Biochemist: The target is cytochrome c oxidase assembly factor 6 homolog: MAAPSMKERQACWGARDLYWRCLDDNAEDAARCQKLRSSFEASCPQQWIKYFDKRRDYLKFKEKFEAGGFQSSQSTENS

The starting binder is a nanobody, numbered sequentially: QVQLQESGGGLVQPGGSLRLSCAASGSSFRDSDAGWYRQAPGKQREPVAISEKSGRTLYAEPVKGRFTISRDNAQNKVYLQMNSLKPEDTAVYYCWLENEREMIFSWGQGTQVTVSS

Structure prediction before any mutation:
């Protein structure tokens, strides 16, 4: 796969960012973000969509870790 | 096409050690995040360790202090040193590579680690 051009990045990644922001703002409720998901799918090659979906899962997983360990706030699970 | 090949798995007694190796072709660990997942029979894949391209390392709580991830960018390899192995560590271990510039996120086929007497 060739490296993306600036124009390809602007269109595809812009649509991705809008979709990802919608998910962030709506507690990961994809049904509330369906228009933006459609725009993301229309703006990006299918291979890139697969990559970005995997990357979001990876980034959400990584939020649970800090350097050298899990995030361990004791206040998160008692309420 | 990116290919990842894991090796170094096997049967080991509790308390033993193994070193897993992951060789990549078609992409480079130098510009990539890399890491390991594992999947035990009947369970979902779970994360084990991450080596970010920045040099930061992250570990899942069950393996912290026992496992060490490292990389050799010159030979395009990533390693997982597993010490103080427990039966709960029995799983297929998968190396992965994520390269944002190339838009690649790939896993290998896995190597079996069995910790049993």
């Amino acid at each position: 796969m060739a490296a993306p051009s600036m124009k390809e990045r602007q269109a595809c990644w812009g649509a991705r960012d809008l979709y990802w922001r919608c998910l962030d703002d709506n507690a990961e409720d994809a049904a509330r973000c369906q228009k933006l998901r459609s725009s993301f799918e229309a703006s990006c090659p299918q291979q890139w969509i697969k990559y970005f979906d995997k990357r979001r899962d990876y980034l959400k997983f990584k939020e649970k870790f800090e350097a050298g360990g899990f995030q361990s706030s004791q206040s998160t699970e008692n309420s | 096409q990116v290919q990842l090949q894991e090796s170094g798995g096997g049967l080991v007694q509790p308390g033993g050690s193994l070193r897993l190796s992951c060789a990549a072709s078609g992409s480079s660990f130098r510009d990539s995040d890399a890491g390991w997942y594992r999947q035990a029979p009947g369970k979902q894949r779970e994360p084990v360790a991450i080596s970010e391209k920045s040099g930061r390392t992250l570990y899942a709580e069950p393996v912290k202090g026992r496992f060490t991830i490292s990389r050799d960018n010159a030979q395009n390899k990533v390693y997982l040193q597993m010490n103080s192995l427990k039966p709960e560590d029995t799983a297929v271990y998968y190396c992965w590579l994520e390269n944002e510039r190339e838009m690649i996120f790939s896993w290998g086929q896995g190597t079996q680690v069995t910790v049993s007497s």

Structural biologist: All structures and effects on binding here are a model's predictions, presumably reasonable but not measured.

Biochemist: Is my colleague right that the binder's L58->S mutant binds more poorly than its parent, the starting design?

Structural biologist: Yes, predicted binding is weaker. In CDR2, L58 lies against the target's K62 and F65, and the mutant has no reliable pose. Small, polar serine probably gives up nonpolar contact that this parent needs.

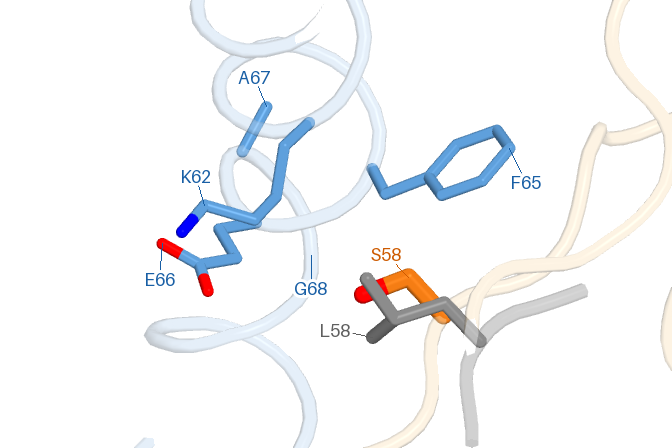
L58->S near the target's K62 and F65, with the old side chain gray, the new one orange and target residues blue. Here and below, any dashes link polar atoms that lie close in one sampled model; the description keeps to bonds found in a majority of the models.

Biochemist: What's the verdict on R56->K, E98->L and M103->I together?

Structural biologist: Unfavourable, with weaker predicted binding and an uncertain pose. Lysine keeps position 56 positive beside the target's K62. In CDR3, leucine cannot reproduce E98's hydrogen bond to target Y51 or salt bridge to R55, and isoleucine reshapes a contact with target W48, Y51 and F52. Any of these could contribute.

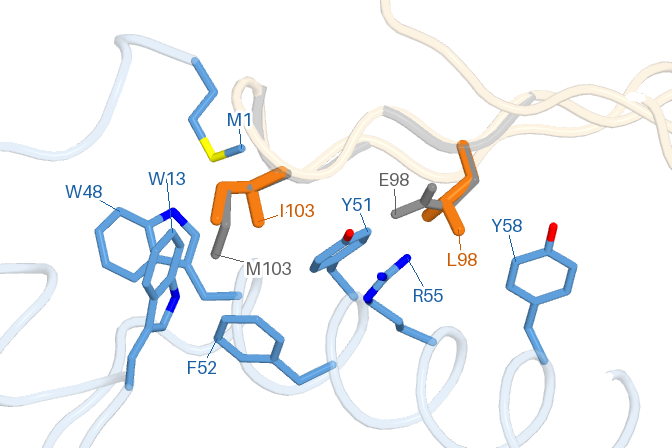
M103->I and E98->L near the target's W48, Y51, F52 and R55.

Biochemist: Is binding preserved with I50->V, Y59->H and I104->W?

Structural biologist: Preserved and improved, the model says, so this becomes the parent. In CDR2, I50 touches target Y58, F61, K62 and F65, while the smaller valine keeps only F65. Binder positions 59 and 104 just graze the target, before and after. The pose shifts, bringing binder E98 against target Y58 and giving binder K64 a hydrogen bond to the target's G69 backbone. That resettling may be the benefit, but no single mutation can claim it.

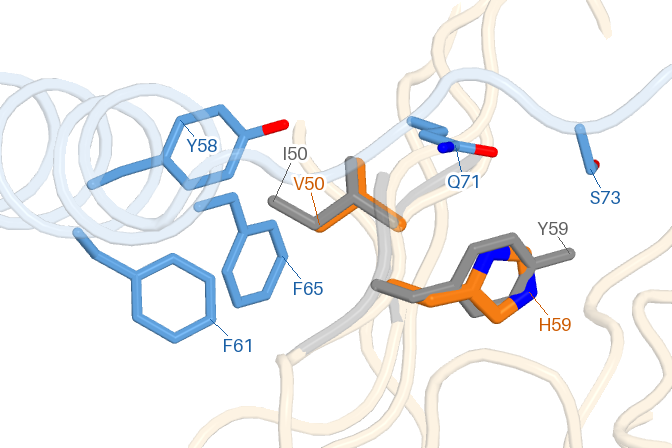
I50->V and Y59->H near the target's Y58, F61, F65 and Q71.

Biochemist: Would E98->D disrupt binding?

Structural biologist: Yes, it is predicted to weaken binding, leaving the pose unresolved. Aspartate keeps the charge but is one carbon shorter, so from this parent's position it may struggle to reach glutamate's partners, target Y51, R55 and Y58.

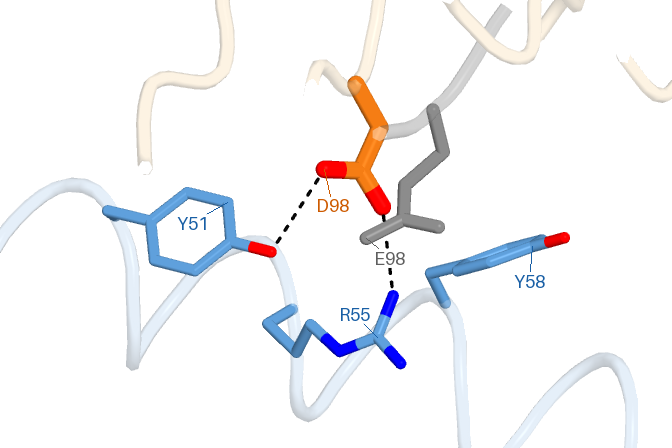
E98->D beside the target's Y51, R55 and Y58.

Biochemist: Does the R56->I, L58->S, E98->D mutant lose or gain affinity?

Structural biologist: It loses a great deal of predicted affinity, with no dependable pose. In the parent, R56 forms a salt bridge with target E66, which isoleucine cannot make. That loss may compound the smaller side chains at 58, against target F65, and 98, against R55.

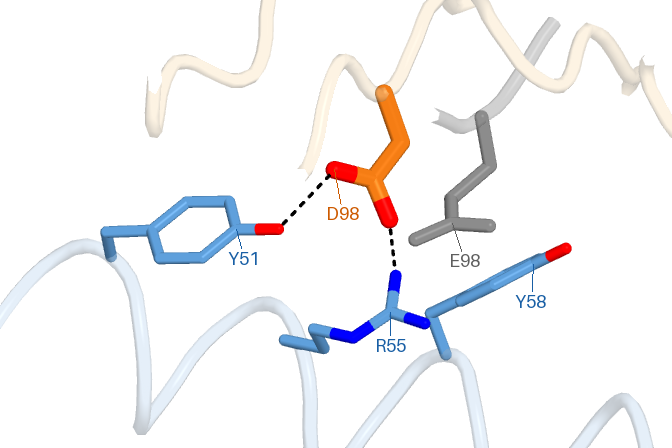
E98->D, one of the three mutations, with the target's Y51, R55 and Y58.

Biochemist: My colleague expects S54->L, L58->I and M103->Y to bind worse than the parent. Is that so?

Structural biologist: Yes, far worse in the prediction, and the binder cannot be placed with confidence. Its S54 has no stable contact to lose. Isoleucine changes the shape facing target F65, and a rigid tyrosine may crowd target W48, Y51 and F52 where flexible methionine fits. I can't separate those effects.

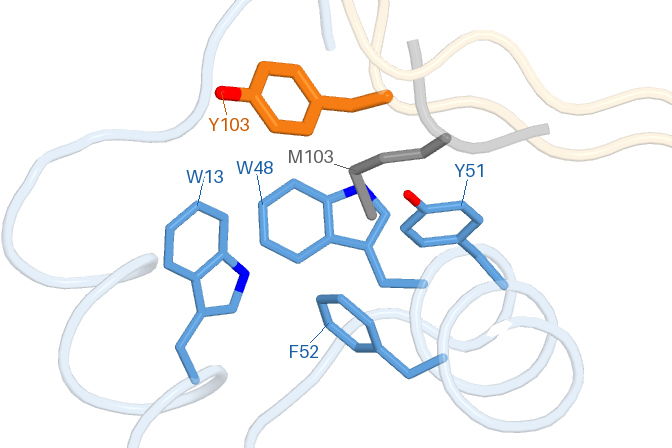
M103->Y among the target's W13, W48, Y51 and F52.

Biochemist: What's the verdict on T57->V, L58->Y and F105->Y?

Structural biologist: Very unfavourable, with much weaker computed binding and no clear pose. T57 only brushes the target's tail, but L58 rests on target F65, and CDR3's F105 on target Y51, K54, R55 and Y58. A ring at 58 or an added hydroxyl at 105 might be hard to accommodate.

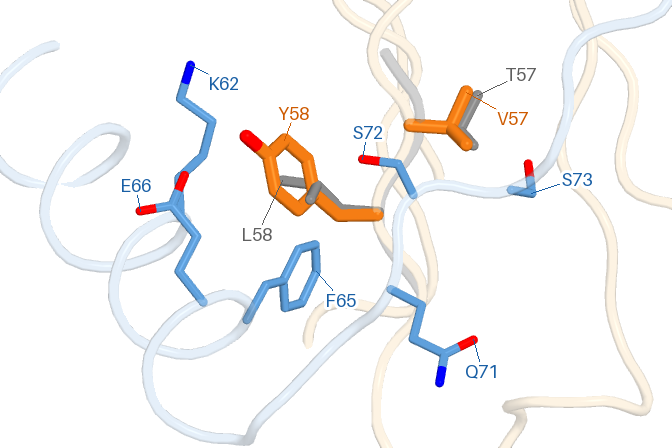
L58->Y and T57->V near the target's F65, Q71, S72 and S73.

Biochemist: Is binding preserved with L58->S, E98->D and F105->E?

Structural biologist: It is predicted to improve, and this is the new parent. E105 trades phenylalanine's broad packing for a salt bridge with target K54. The pose shifts, with S58 still touching target F65 and D98 holding target Y51 and R55. Binder D33 gains a salt bridge to R55, V50 moves from target F65 to Y58, and binder K64 loses its bond to G69.

Biochemist: Yet two of those fared worse alone.

Structural biologist: They do, so context matters. An acid at 105 plausibly favours a pose that suits the shorter side chains, though F105->E is not isolated here.

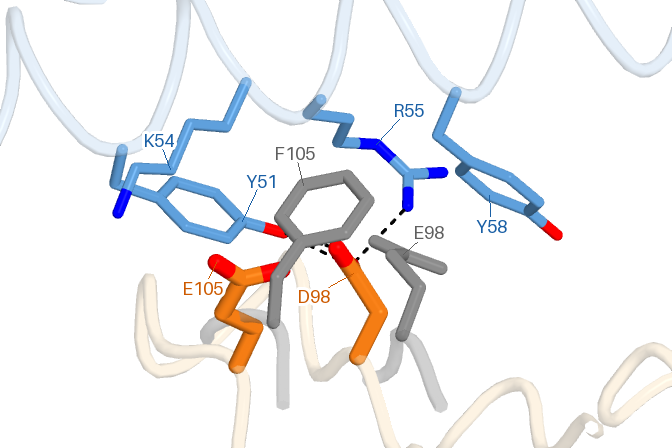
E98->D and F105->E facing the target's Y51, K54, R55 and Y58.

Biochemist: Would D98->V, N99->Y and R101->I disrupt binding?

Structural biologist: Yes, severely, by the prediction, and no trustworthy pose emerges. Valine cannot make D98's polar bonds to target Y51 and R55, a plausible cost. But N99, which skims Y51, and R101, whose backbone bonds to target R9, change too.

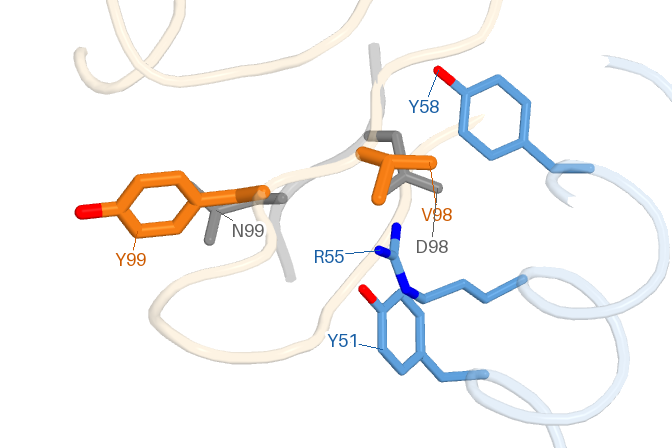
D98->V and N99->Y near the target's Y51, R55 and Y58.

Biochemist: Does R101->D alone lose or gain affinity?

Structural biologist: It loses predicted affinity heavily. An acid near target R9 sounds attractive, but the contact is a hydrogen bond from the binder's backbone, which both versions make. The contacts don't explain this loss.

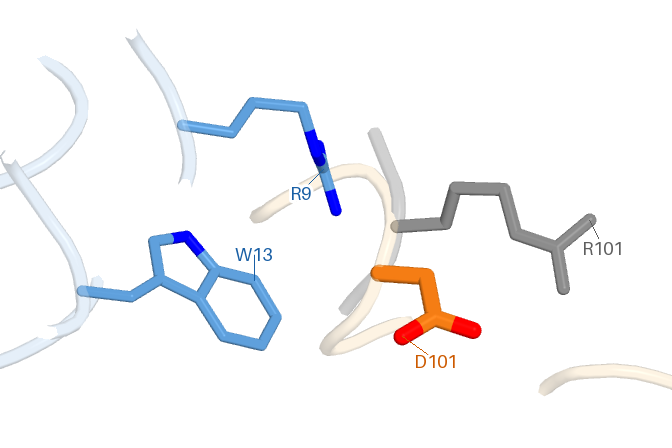
R101->D beside the target's R9 and W13.

Biochemist: Does D98->F bind more poorly than the parent, as my colleague thinks?

Structural biologist: Yes, modelled binding is much poorer and the pose is in doubt. Target Y51 and Y58 might seem to invite a ring, but phenylalanine offers neither the hydrogen bond to Y51 nor the salt bridge to R55. This site appears to want an acid.

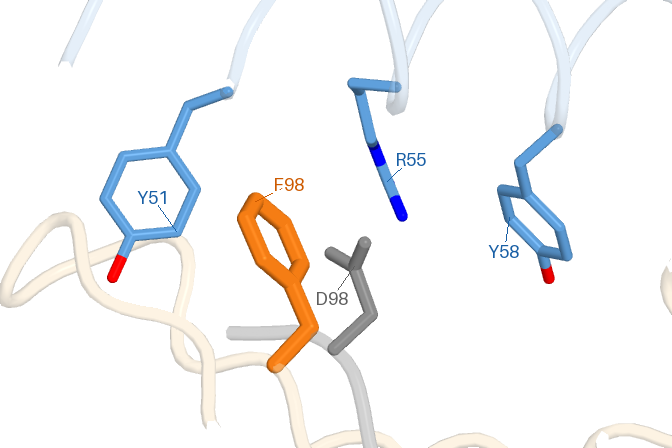
D98->F among the target's Y51, R55 and Y58.

Biochemist: What's the verdict on V50->I, D98->E and E105->F?

Structural biologist: Strongly unfavourable for predicted binding, with no settled pose. All three restore starting residues, adding bulk by target Y58, lengthening the acid at R55 and removing the salt bridge to K54. Binder S58 remains, so perhaps the old residues work only alongside leucine there.

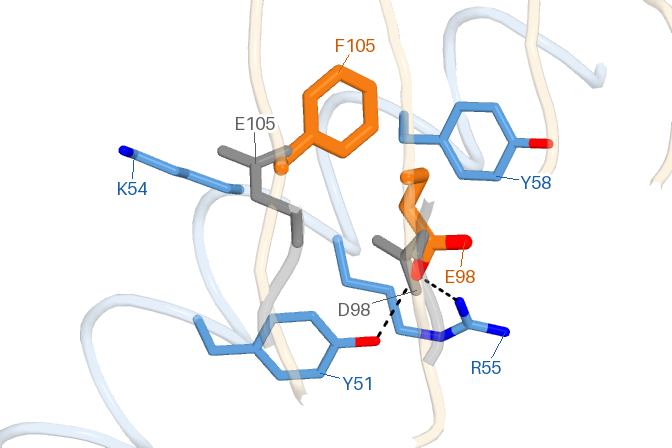
D98->E and E105->F near the target's Y51, K54, R55 and Y58.

Biochemist: Is binding preserved with E52->D?

Structural biologist: Preserved and improved in the model, making this the parent. In CDR2, E52 packs against target K62 and forms a salt bridge with it, but also lies close to the negative E66. Aspartate keeps both K62 contacts without that close approach, which probably eases repulsion.

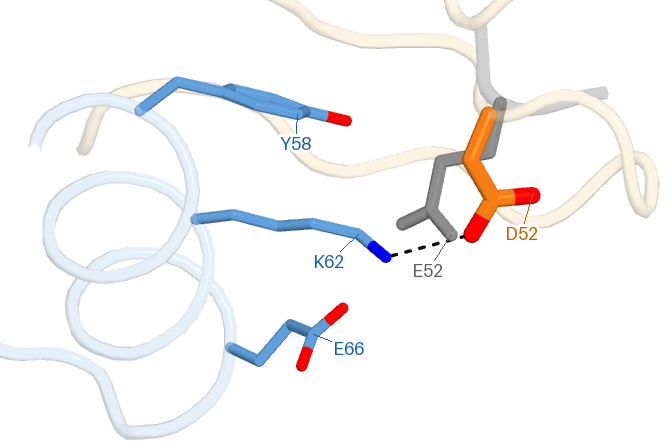
E52->D with the target's Y58, K62 and E66.

Biochemist: Would D33->S, E100->N and E105->L disrupt binding?

Structural biologist: Yes, predicted binding falls sharply and the pose becomes unreliable. In the parent, CDR1's D33 pairs with target R55 and hydrogen-bonds to Y58, E100 bridges target R16 and R55, and E105 pairs with K54. Neutralising all three probably strips away much of the attraction to this basic surface, though their individual shares are unknown.

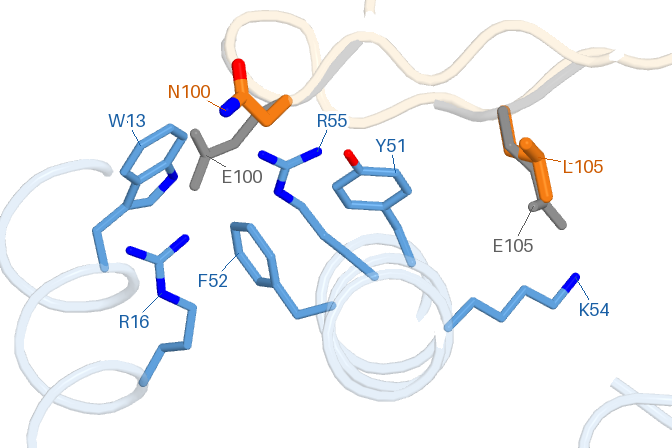
E100->N and E105->L near the target's W13, R16, K54 and R55.

Biochemist: Does N99->D lose or gain affinity?

Structural biologist: It loses predicted affinity. N99's backbone hydrogen-bonds to target Y51, whereas D99 hardly meets that residue. Another negative charge between binder D98 and E100 may unsettle the loop.

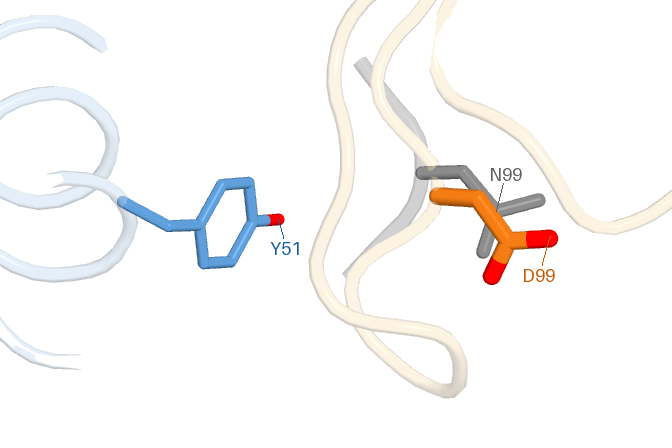
N99->D beside the target's Y51.

Biochemist: My colleague thinks M103->I binds more poorly than the parent. Do you agree?

Structural biologist: Yes, computed binding is weaker. Both residues contact target W13, W48, Y51 and F52, so the partners don't explain it. Unbranched, flexible methionine may simply fit between the rings better.

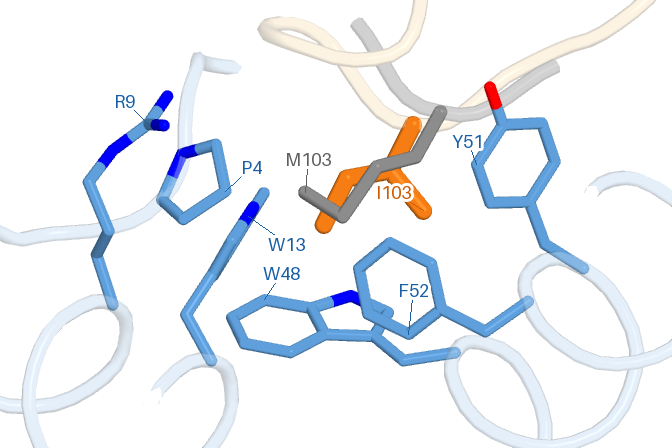
M103->I among the target's W13, W48, Y51 and F52.

Biochemist: Which design is best overall?

Structural biologist: The E52->D mutant, which also carries I50->V, L58->S, Y59->H, E98->D, I104->W and F105->E. It is predicted to bind far better than the starting design, with a confidently modelled interface.

Its sequence is: QVQLQESGGGLVQPGGSLRLSCAASGSSFRDSDAGWYRQAPGKQREPVAVSDKSGRTSHAEPVKGRFTISRDNAQNKVYLQMNSLKPEDTAVYYCWLDNEREMWESWGQGTQVTVSS

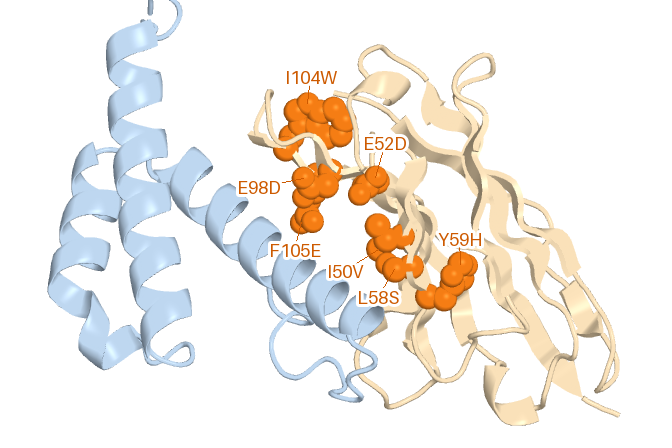
The whole final complex, with the target pale blue, the binder pale orange and side chains that differ from the start as orange spheres.

Biochemist: So what does this target want from a binder?

Structural biologist: The predictions favour acids facing its basic helical surface: binder D33, D98 and E100 around target R55, with E100 also reaching R16, E105 at K54, and a short D52 at K62, clear of E66. Binder R56 pairs with that E66.

They also favour nonpolar contact with the target's aromatics: methionine at 103 among W13, W48, Y51 and F52, binder V50 and W96 on Y58, and framework P47 and A60 on the F61 and F65 patch. Binder N99 and R101 bond through their backbones, yet are best kept.

The changes to avoid are hydrophobic residues at 98, isoleucine at 103, neutralising the acids together, and adding aspartate at 99 or 101. Serine at 58 and aspartate at 98 are favoured only in combination with E105, so they are best treated as a set.